# Reshaping a nanobody against a 4'-phosphopantetheinyl transferase domain

We start with a nanobody that meets its target through its CDR loops and one face of its framework. The target is a 4'-phosphopantetheinyl transferase domain-containing protein from the Parcubacteria group.

Target: MVGIDIIKIDRFRGFRREEYGFWRNVFTHDEWGGAFASAFPARRLAGVFACKEAVMKAVGSSYLGRFDKISVNSDTSGKPFVRLSDDDVEVSVSISHEKEYAVAFAIKIN

Starting nanobody: QVQLVESGGGLVQPGGSLRLSCAASGFSLRYSSTSWVRQAPGEGFEWVSSIYPKGFTTDGDSAKGRFTTSRDDAKNTLYLQMSNLQPEDTGVYYCATSYYDASGEDKESWGQGTQVTVSS

Here is the predicted structure of the unmutated complex.
Amino acid sequence: MVGIDIIKIDRFRGFRREEYGFWRNVFTHDEWGGAFASAFPARRLAGVFACKEAVMKAVGSSYLGRFDKISVNSDTSGKPFVRLSDDDVEVSVSISHEKEYAVAFAIKIN
Amino acid sequence: QVQLVESGGGLVQPGGSLRLSCAASGFSLRYSSTSWVRQAPGEGFEWVSSIYPKGFTTDGDSAKGRFTTSRDDAKNTLYLQMSNLQPEDTGVYYCATSYYDASGEDKESWGQGTQVTVSS
């Protein structure tokens, strides 16, 4: 029902924009593009990945490691929300960063 | 042709250890995302862990602290080292990979599975 995850940002510091082909089963094209358009790509990717891990914990293992089936977006105020390939499942999320870490929380609404 | 073949399952006592292998052919594990997934009798599939390019690994809650996922690129083989096994770990363990085919369609390939039974 509830998932939380914490991850070190350093795990993503070696990622390069041109490597998307290797990571398309983890990140959507928009997530990747948004991260590399930001001032701190590694920080952004870490937050997205932590969010997906938290979501996976909250909804169970139904996505079988296909993190690309969990889409992390932001609304107009910058608040994160997720879209899942299963339209019947709704999850609310929050992402925070502090120094070396990204933390994400997910709660299954239905 | 993409193929995955699991091996190394068996019967162990609680607290025991096993190492599962997943031999891959028709693609390179080094450049793909590949996962361990398990299924207990009468249950749905549970994600255990994944390995990604650059040796990046992620673990589900059931795997943290007890299971280690690794890859031997020269043998194109994925491993799951399991320790401190409990009856709840009983099930069929699969490795699975996903890819896009030549026409751009999203495809999955699964092994046949290997049975792990934890019983006294």

Every structure and binding effect here is computed rather than measured. Numbering runs sequentially along each chain.

In the binder's CDR2, Tyr52, Pro53 and Phe56 settle against an aromatic patch that includes target Phe22, Trp23 and Phe49. Framework Trp47 lies on target Met56 and Leu64. In CDR3, Asp106 and Glu108 form salt bridges with target Arg66. Each candidate is built from the best design so far, which we call the reference, and judged against it.

## S33P and P53L

Together, S33P and P53L are predicted to weaken binding greatly. In the reference, binder Ser33 in CDR1 grazes target Asn25 and Val26, while Pro53 rests on target Phe22. The candidate has no reliable pose. Adding one proline and removing another may distort both loops.

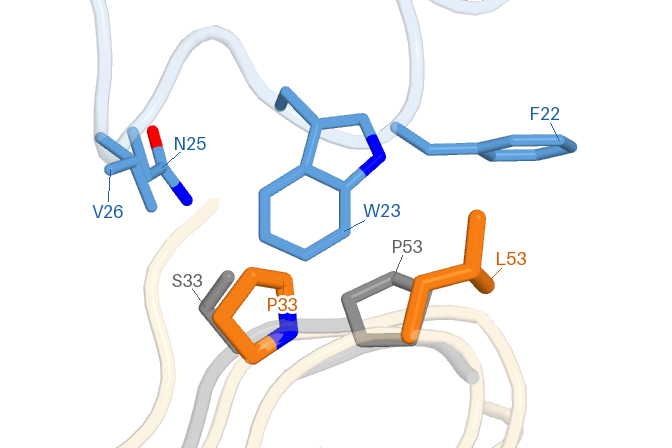
P53L and S33P are overlaid on the earlier pose, with old side chains gray, new ones orange, and target Phe22, Trp23, Asn25 and Val26 blue. Each close-up shows one of several predicted models, with close polar atoms joined by dashes; only those that persist from model to model count as bonds in the text.

## Y31A and Y52A

A large loss of binding is predicted for Y31A with Y52A. Binder Tyr31 covers target Phe22, and Tyr52 covers target Trp23, Val26 and Phe49. Alanines presumably leave this hydrophobic surface exposed, and no convincing complex forms.

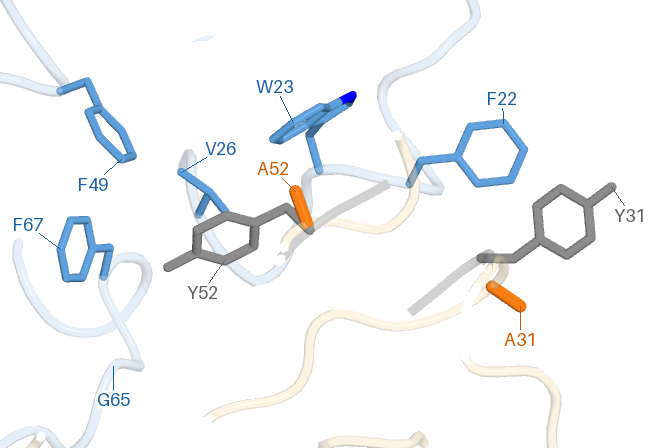
Y52A and Y31A appear on the earlier pose beside target Phe22, Trp23, Val26 and Phe49.

## P53W

P53W alone is predicted to weaken binding sharply. Proline sits against target Phe22, but with tryptophan the binder's placement becomes uncertain. The indole may be too bulky, or CDR2 may need proline's constrained backbone.

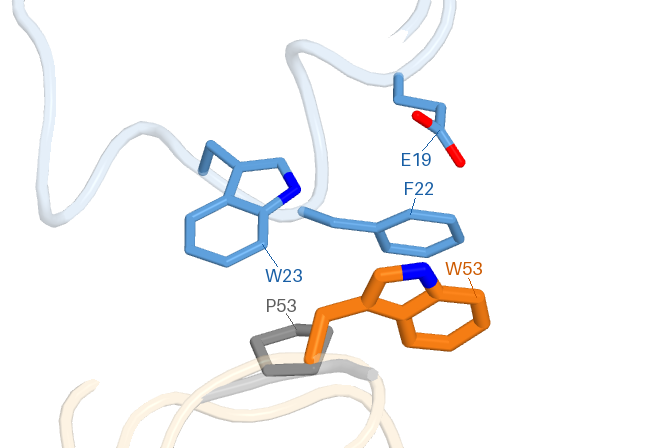
P53W is laid onto the earlier pose near target Glu19, Phe22 and Trp23.

## K54H and S98L

Combining K54H with S98L is predicted to weaken binding severely. Binder Lys54 forms a salt bridge with target Glu19, and Ser98 hydrogen-bonds to target Asn25 and Arg66. Mostly neutral histidine and nonpolar leucine would be poor substitutes in those bonds, though there is no dependable pose to check.

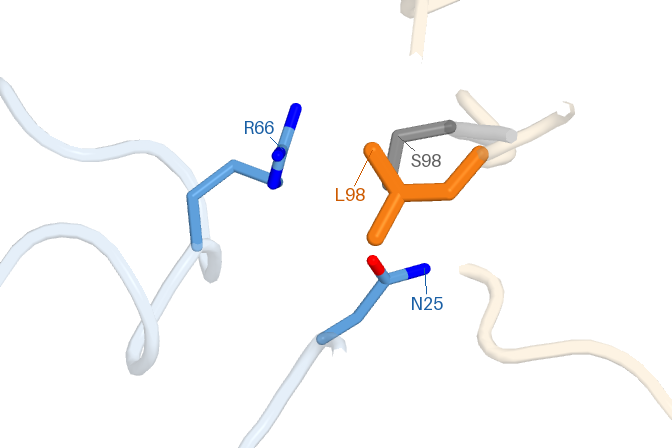
S98L is superimposed on the earlier pose beside target Asn25 and Arg66.

## Y100S

Y100S is predicted to strengthen binding greatly, and this candidate becomes the reference. Binder Tyr100 in CDR3 leans on target Arg24, whereas serine holds no lasting contact. Elsewhere, binder Phe56 gains target Ile7, while Lys54 and Ser98 lose hydrogen bonds and Trp47 leaves target Gly65. The contacts do not explain so large a gain, though a smaller side chain may let the binder seat better.

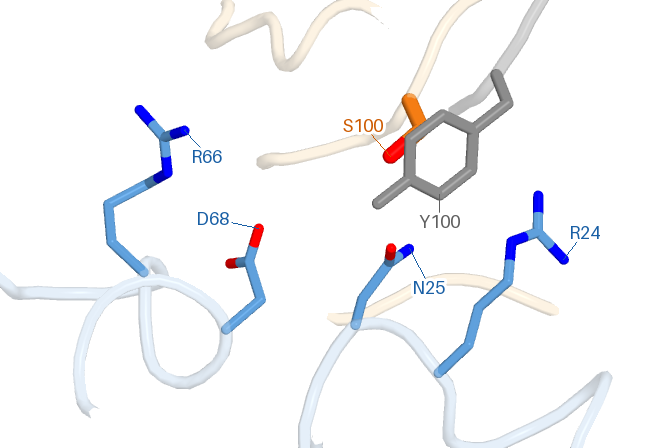
Y100S is shown with target Arg24, Asn25, Arg66 and Asp68.

## S35N and P53M

With S35N and P53M, binding is predicted to weaken drastically. Binder Ser35 touches target Leu64, and Pro53 lies against target Phe22 and Trp23. The candidate cannot be placed reliably. This fits a need for proline, although the larger asparagine could also contribute.

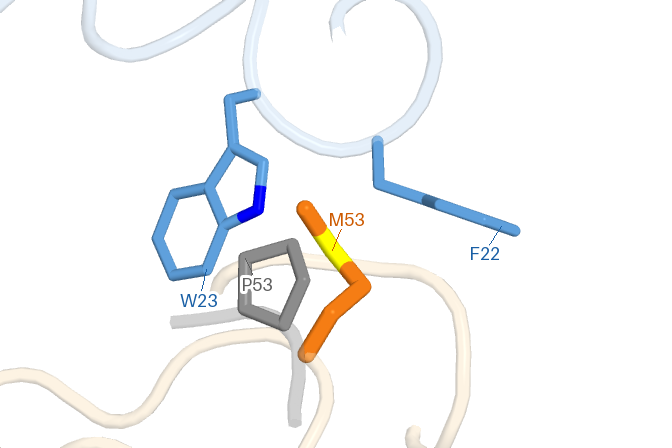
P53M is shown beside target Phe22 and Trp23.

## Y52M and T58P

Y52M plus T58P is predicted to weaken binding greatly, leaving no trustworthy pose. Methionine removes a ring from the hydrophobic patch. Binder Thr58 rests on target Phe49 and hydrogen-bonds to target Glu53; proline lacks its hydroxyl and restricts the backbone. Either replacement could be responsible.

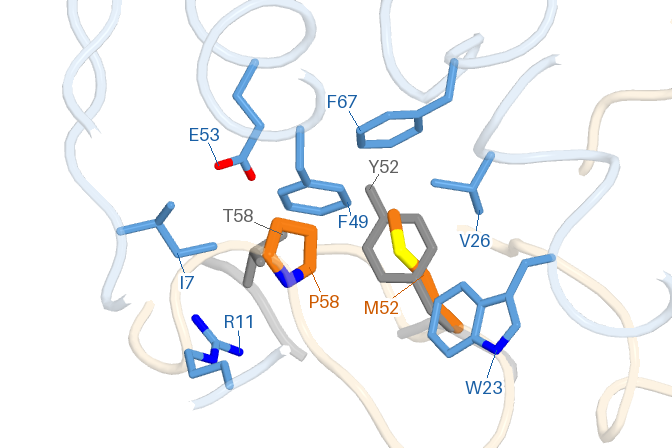
Y52M and T58P appear with target Trp23, Val26, Phe49 and Glu53.

## S98G and A102D

S98G with A102D is predicted to strengthen binding, so both join Y100S in the reference. Binder Ser98 hydrogen-bonds to the backbone of target Gly65, while glycine only brushes target Arg66 and Asp68. Binder Ala102 has no steady partner, and aspartate just reaches target Arg24. Loop flexibility or charge attraction might help, but we cannot separate them.

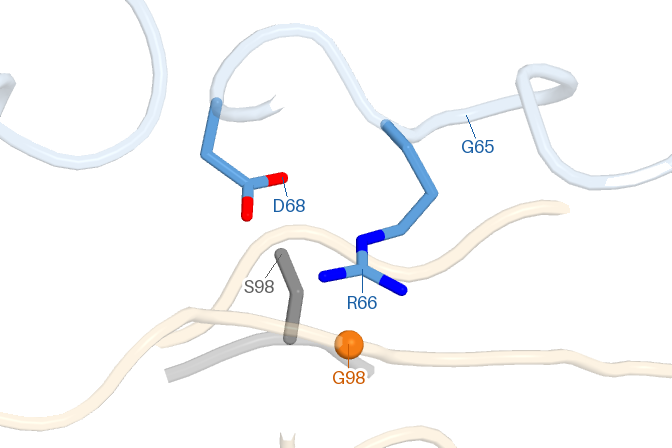
S98G is shown near target Gly65, Arg66 and Asp68.

## F56E and S100K

Binding is predicted to weaken steeply with F56E and S100K. Binder Phe56 nestles among target Ile7, Arg11, Phe12, Phe15, Trp23 and Phe49, and Ser100 now hydrogen-bonds to target Asp68. No credible pose remains. Burying glutamate in that largely nonpolar pocket is probably costly, though lysine may share the blame.

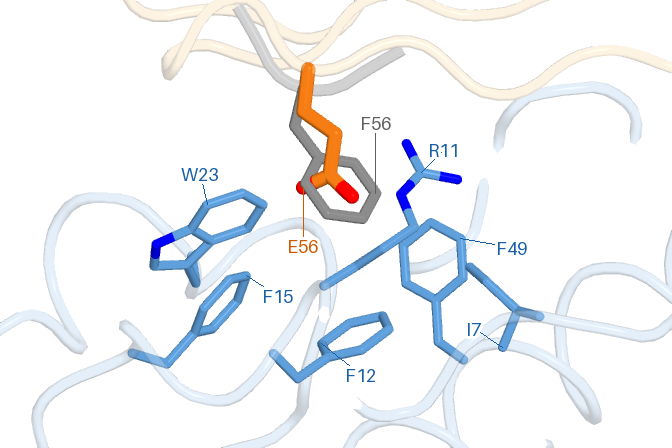
F56E is overlaid on the earlier pose among target Phe12, Phe15, Trp23 and Phe49.

## Y52R and G98Y

The pair Y52R and G98Y is predicted to weaken binding greatly, and the binder adopts a different pose. Tyr52 lies on target Trp23, Val26, Phe49 and Phe67, but Arg52 pairs with target Asp10, close to the like charge of Arg13. Binder position 98 moves from target Arg66 and Asp68 to Phe40 and Arg43. The new salt bridge evidently does not compensate.

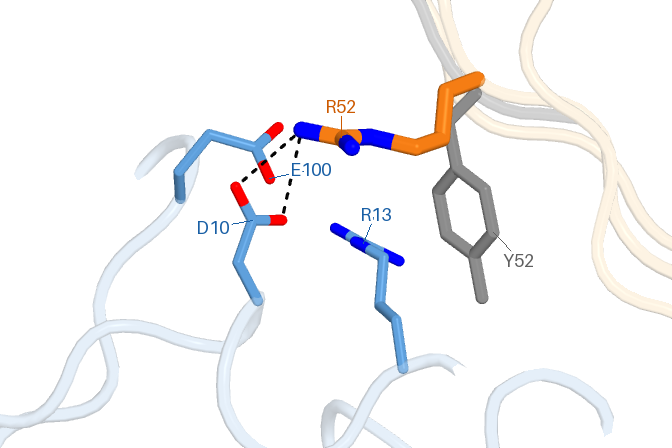
Y52R appears near target Asp10, Arg13 and Glu100, with the old binder laid onto the new pose.

## S50G and K54R

S50G and K54R together are predicted to weaken binding. Binder position 50 has no stable contact either way. Arg54 keeps the salt bridge to target Glu19 but leans on Trp23 instead of Phe22, and binder Tyr52 loses target Val26. Keeping the charge may not be enough if CDR2 shifts.

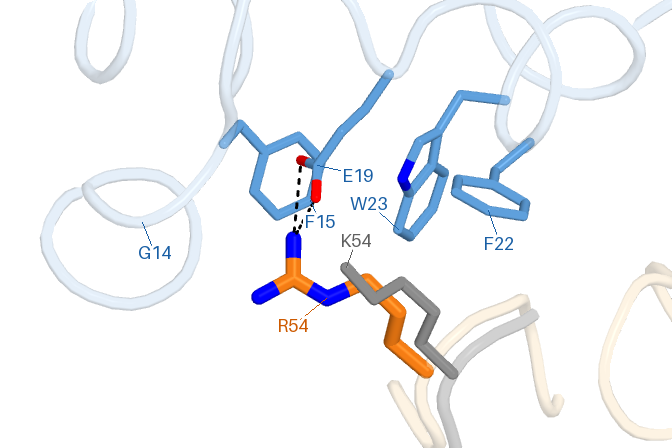
K54R is shown with target Glu19, Phe22 and Trp23.

## Y52K and D106P

For Y52K with D106P, predicted binding is far weaker and the pose is unresolved. Lysine brings charge to the hydrophobic patch, while proline removes the carboxylate that pairs with target Arg66 and Lys69. Both are plausible causes.

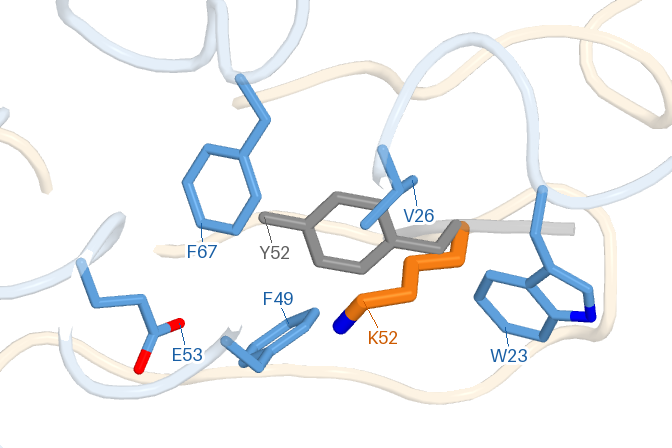
Y52K is placed on the earlier pose beside target Trp23, Val26, Phe49 and Phe67.

## S100R

On its own, S100R is predicted to weaken binding. Serine's hydrogen bonds to target Asp68 give way to glancing contacts with Asn25, Asp68 and Ser85. Binder Asp106 also loses its salt bridges to target Arg66 and Lys69, which suggests that CDR3 rearranges.

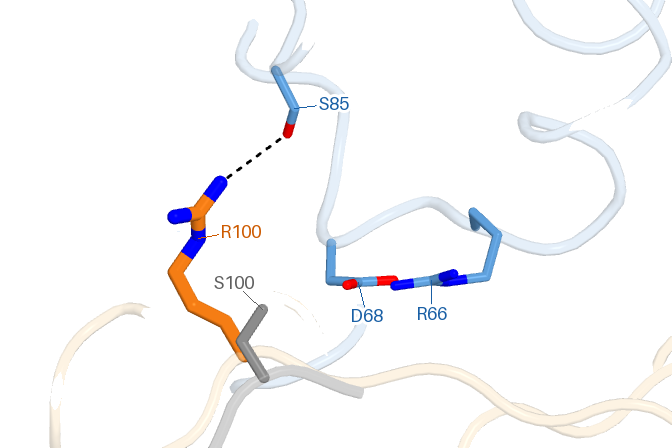
S100R is shown near target Arg66, Asp68 and Ser85.

## Y31M and Y52I

Y31M with Y52I leaves predicted binding about the same, so the reference stands. Methionine keeps the contact with target Phe22, and isoleucine keeps target Trp23, Val26, Phe49 and Phe67. Neither position appears to require an aromatic ring.

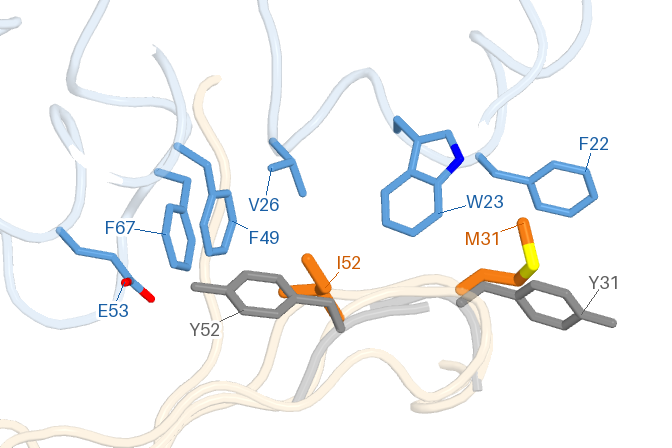
Y52I and Y31M appear with target Phe22, Trp23, Val26, Phe49 and Phe67.

## Y52R and D106P

Y52R combined with D106P is predicted to weaken binding severely. In a changed pose, Arg52 again leaves the hydrophobic patch for target Asp10 and Arg13. Binder position 106 trades its salt bridges for contact with target His97. Both Arg52 candidates relocate, hinting that the patch rejects charge.

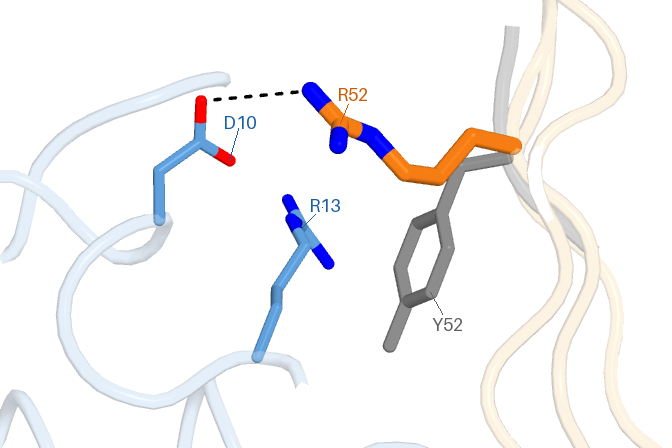
Y52R is shown by target Asp10 and Arg13, with the old binder superimposed on the new pose.

## S33V

S33V makes no appreciable difference to predicted binding and is not kept. Serine skims target Val26, whereas valine rests against target Asn25. A nonpolar group beside a polar residue probably adds little.

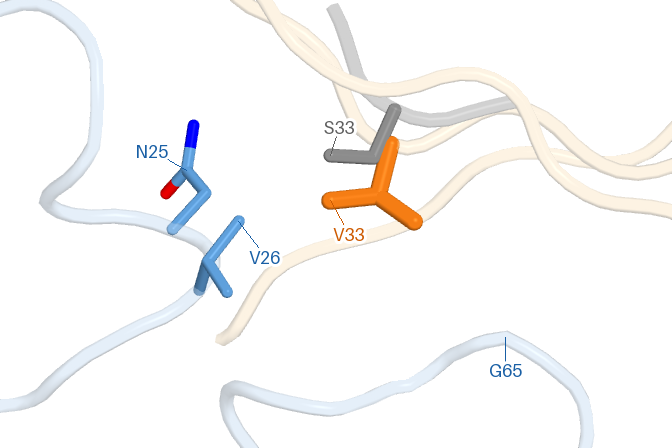
S33V is shown beside target Asn25, Val26 and Gly65.

## Y52F

Predicted binding holds about level with Y52F, and the reference stays. Phenylalanine meets the same target residues as tyrosine, so the hydroxyl seems dispensable. Framework contacts shift too, with binder Trp47 exchanging target Lys57 for Leu64.

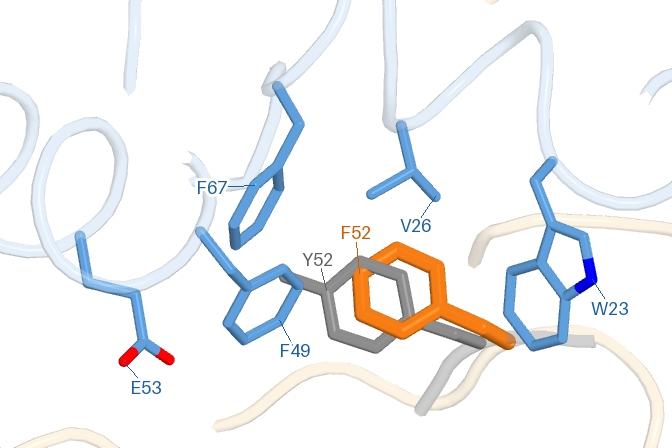
Y52F appears among target Trp23, Val26, Phe49 and Phe67.

## Y52L and S100R

Y52L with S100R is predicted to strengthen binding, and both are kept. Leucine retains target Val26, Phe49 and Phe67 but gives up Trp23. Arginine replaces serine's hydrogen bonds with light contacts to target Arg66, Asp68 and Ser85, and this time binder Asp106 keeps its salt bridges.

Since S100R alone fares worse, leucine makes the difference in this background. Binder Trp47 regains target Leu64 and binder Lys64 regains target Asp5, but both also happen with Y52F, so the contacts do not fully explain the gain.

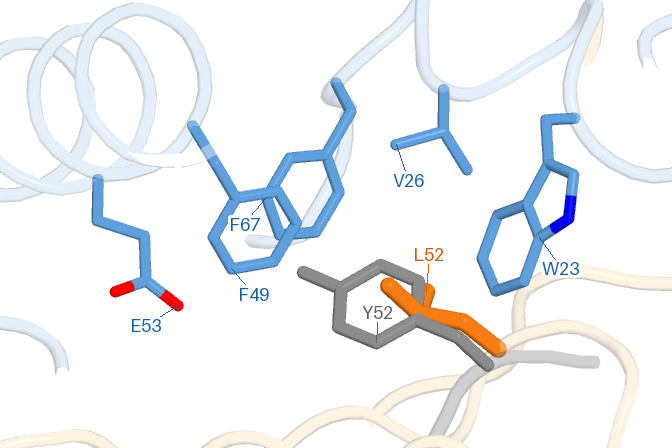
Y52L is shown with target Trp23, Val26, Phe49 and Phe67.

## The design with Y52L, S98G, Y100R and A102D

This last candidate is the best overall, and is predicted to bind far more strongly than the starting design, with a confidently modelled interface.

Final nanobody: QVQLVESGGGLVQPGGSLRLSCAASGFSLRYSSTSWVRQAPGEGFEWVSSILPKGFTTDGDSAKGRFTTSRDDAKNTLYLQMSNLQPEDTGVYYCATGYRDDSGEDKESWGQGTQVTVSS

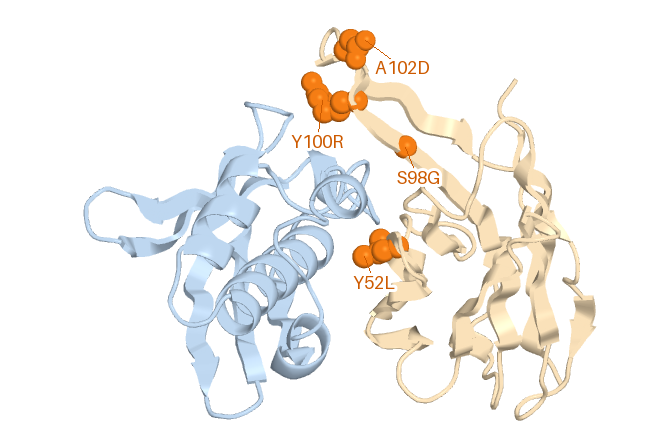
The whole final complex shows the target in pale blue, the binder in pale orange and the changed side chains as orange spheres.

So what does this target want? The predictions favor a CDR2 that covers its aromatic patch with Phe56, Pro53 and a sizeable hydrophobic side chain at position 52. Leucine, isoleucine, phenylalanine and tyrosine all fit there; methionine fares poorly, but is tested only alongside T58P. Every candidate that charges position 52 or 56, or replaces Pro53, does far worse.

Around that core, the favored design keeps binder Val37 and Trp47 on target Leu64, and Thr58 hydrogen-bonded to target Glu53. It also matches charges: binder Lys54 with target Glu19, Asp61 with target Lys57, Asp106 with target Arg66 and Lys69, and Glu108 with target Arg66.

In CDR3, the predictions favor serine over tyrosine at position 100, with arginine succeeding only alongside Leu52. They also lean toward a small residue at position 98 and away from new prolines at 33, 58 or 106, though that evidence comes from paired replacements.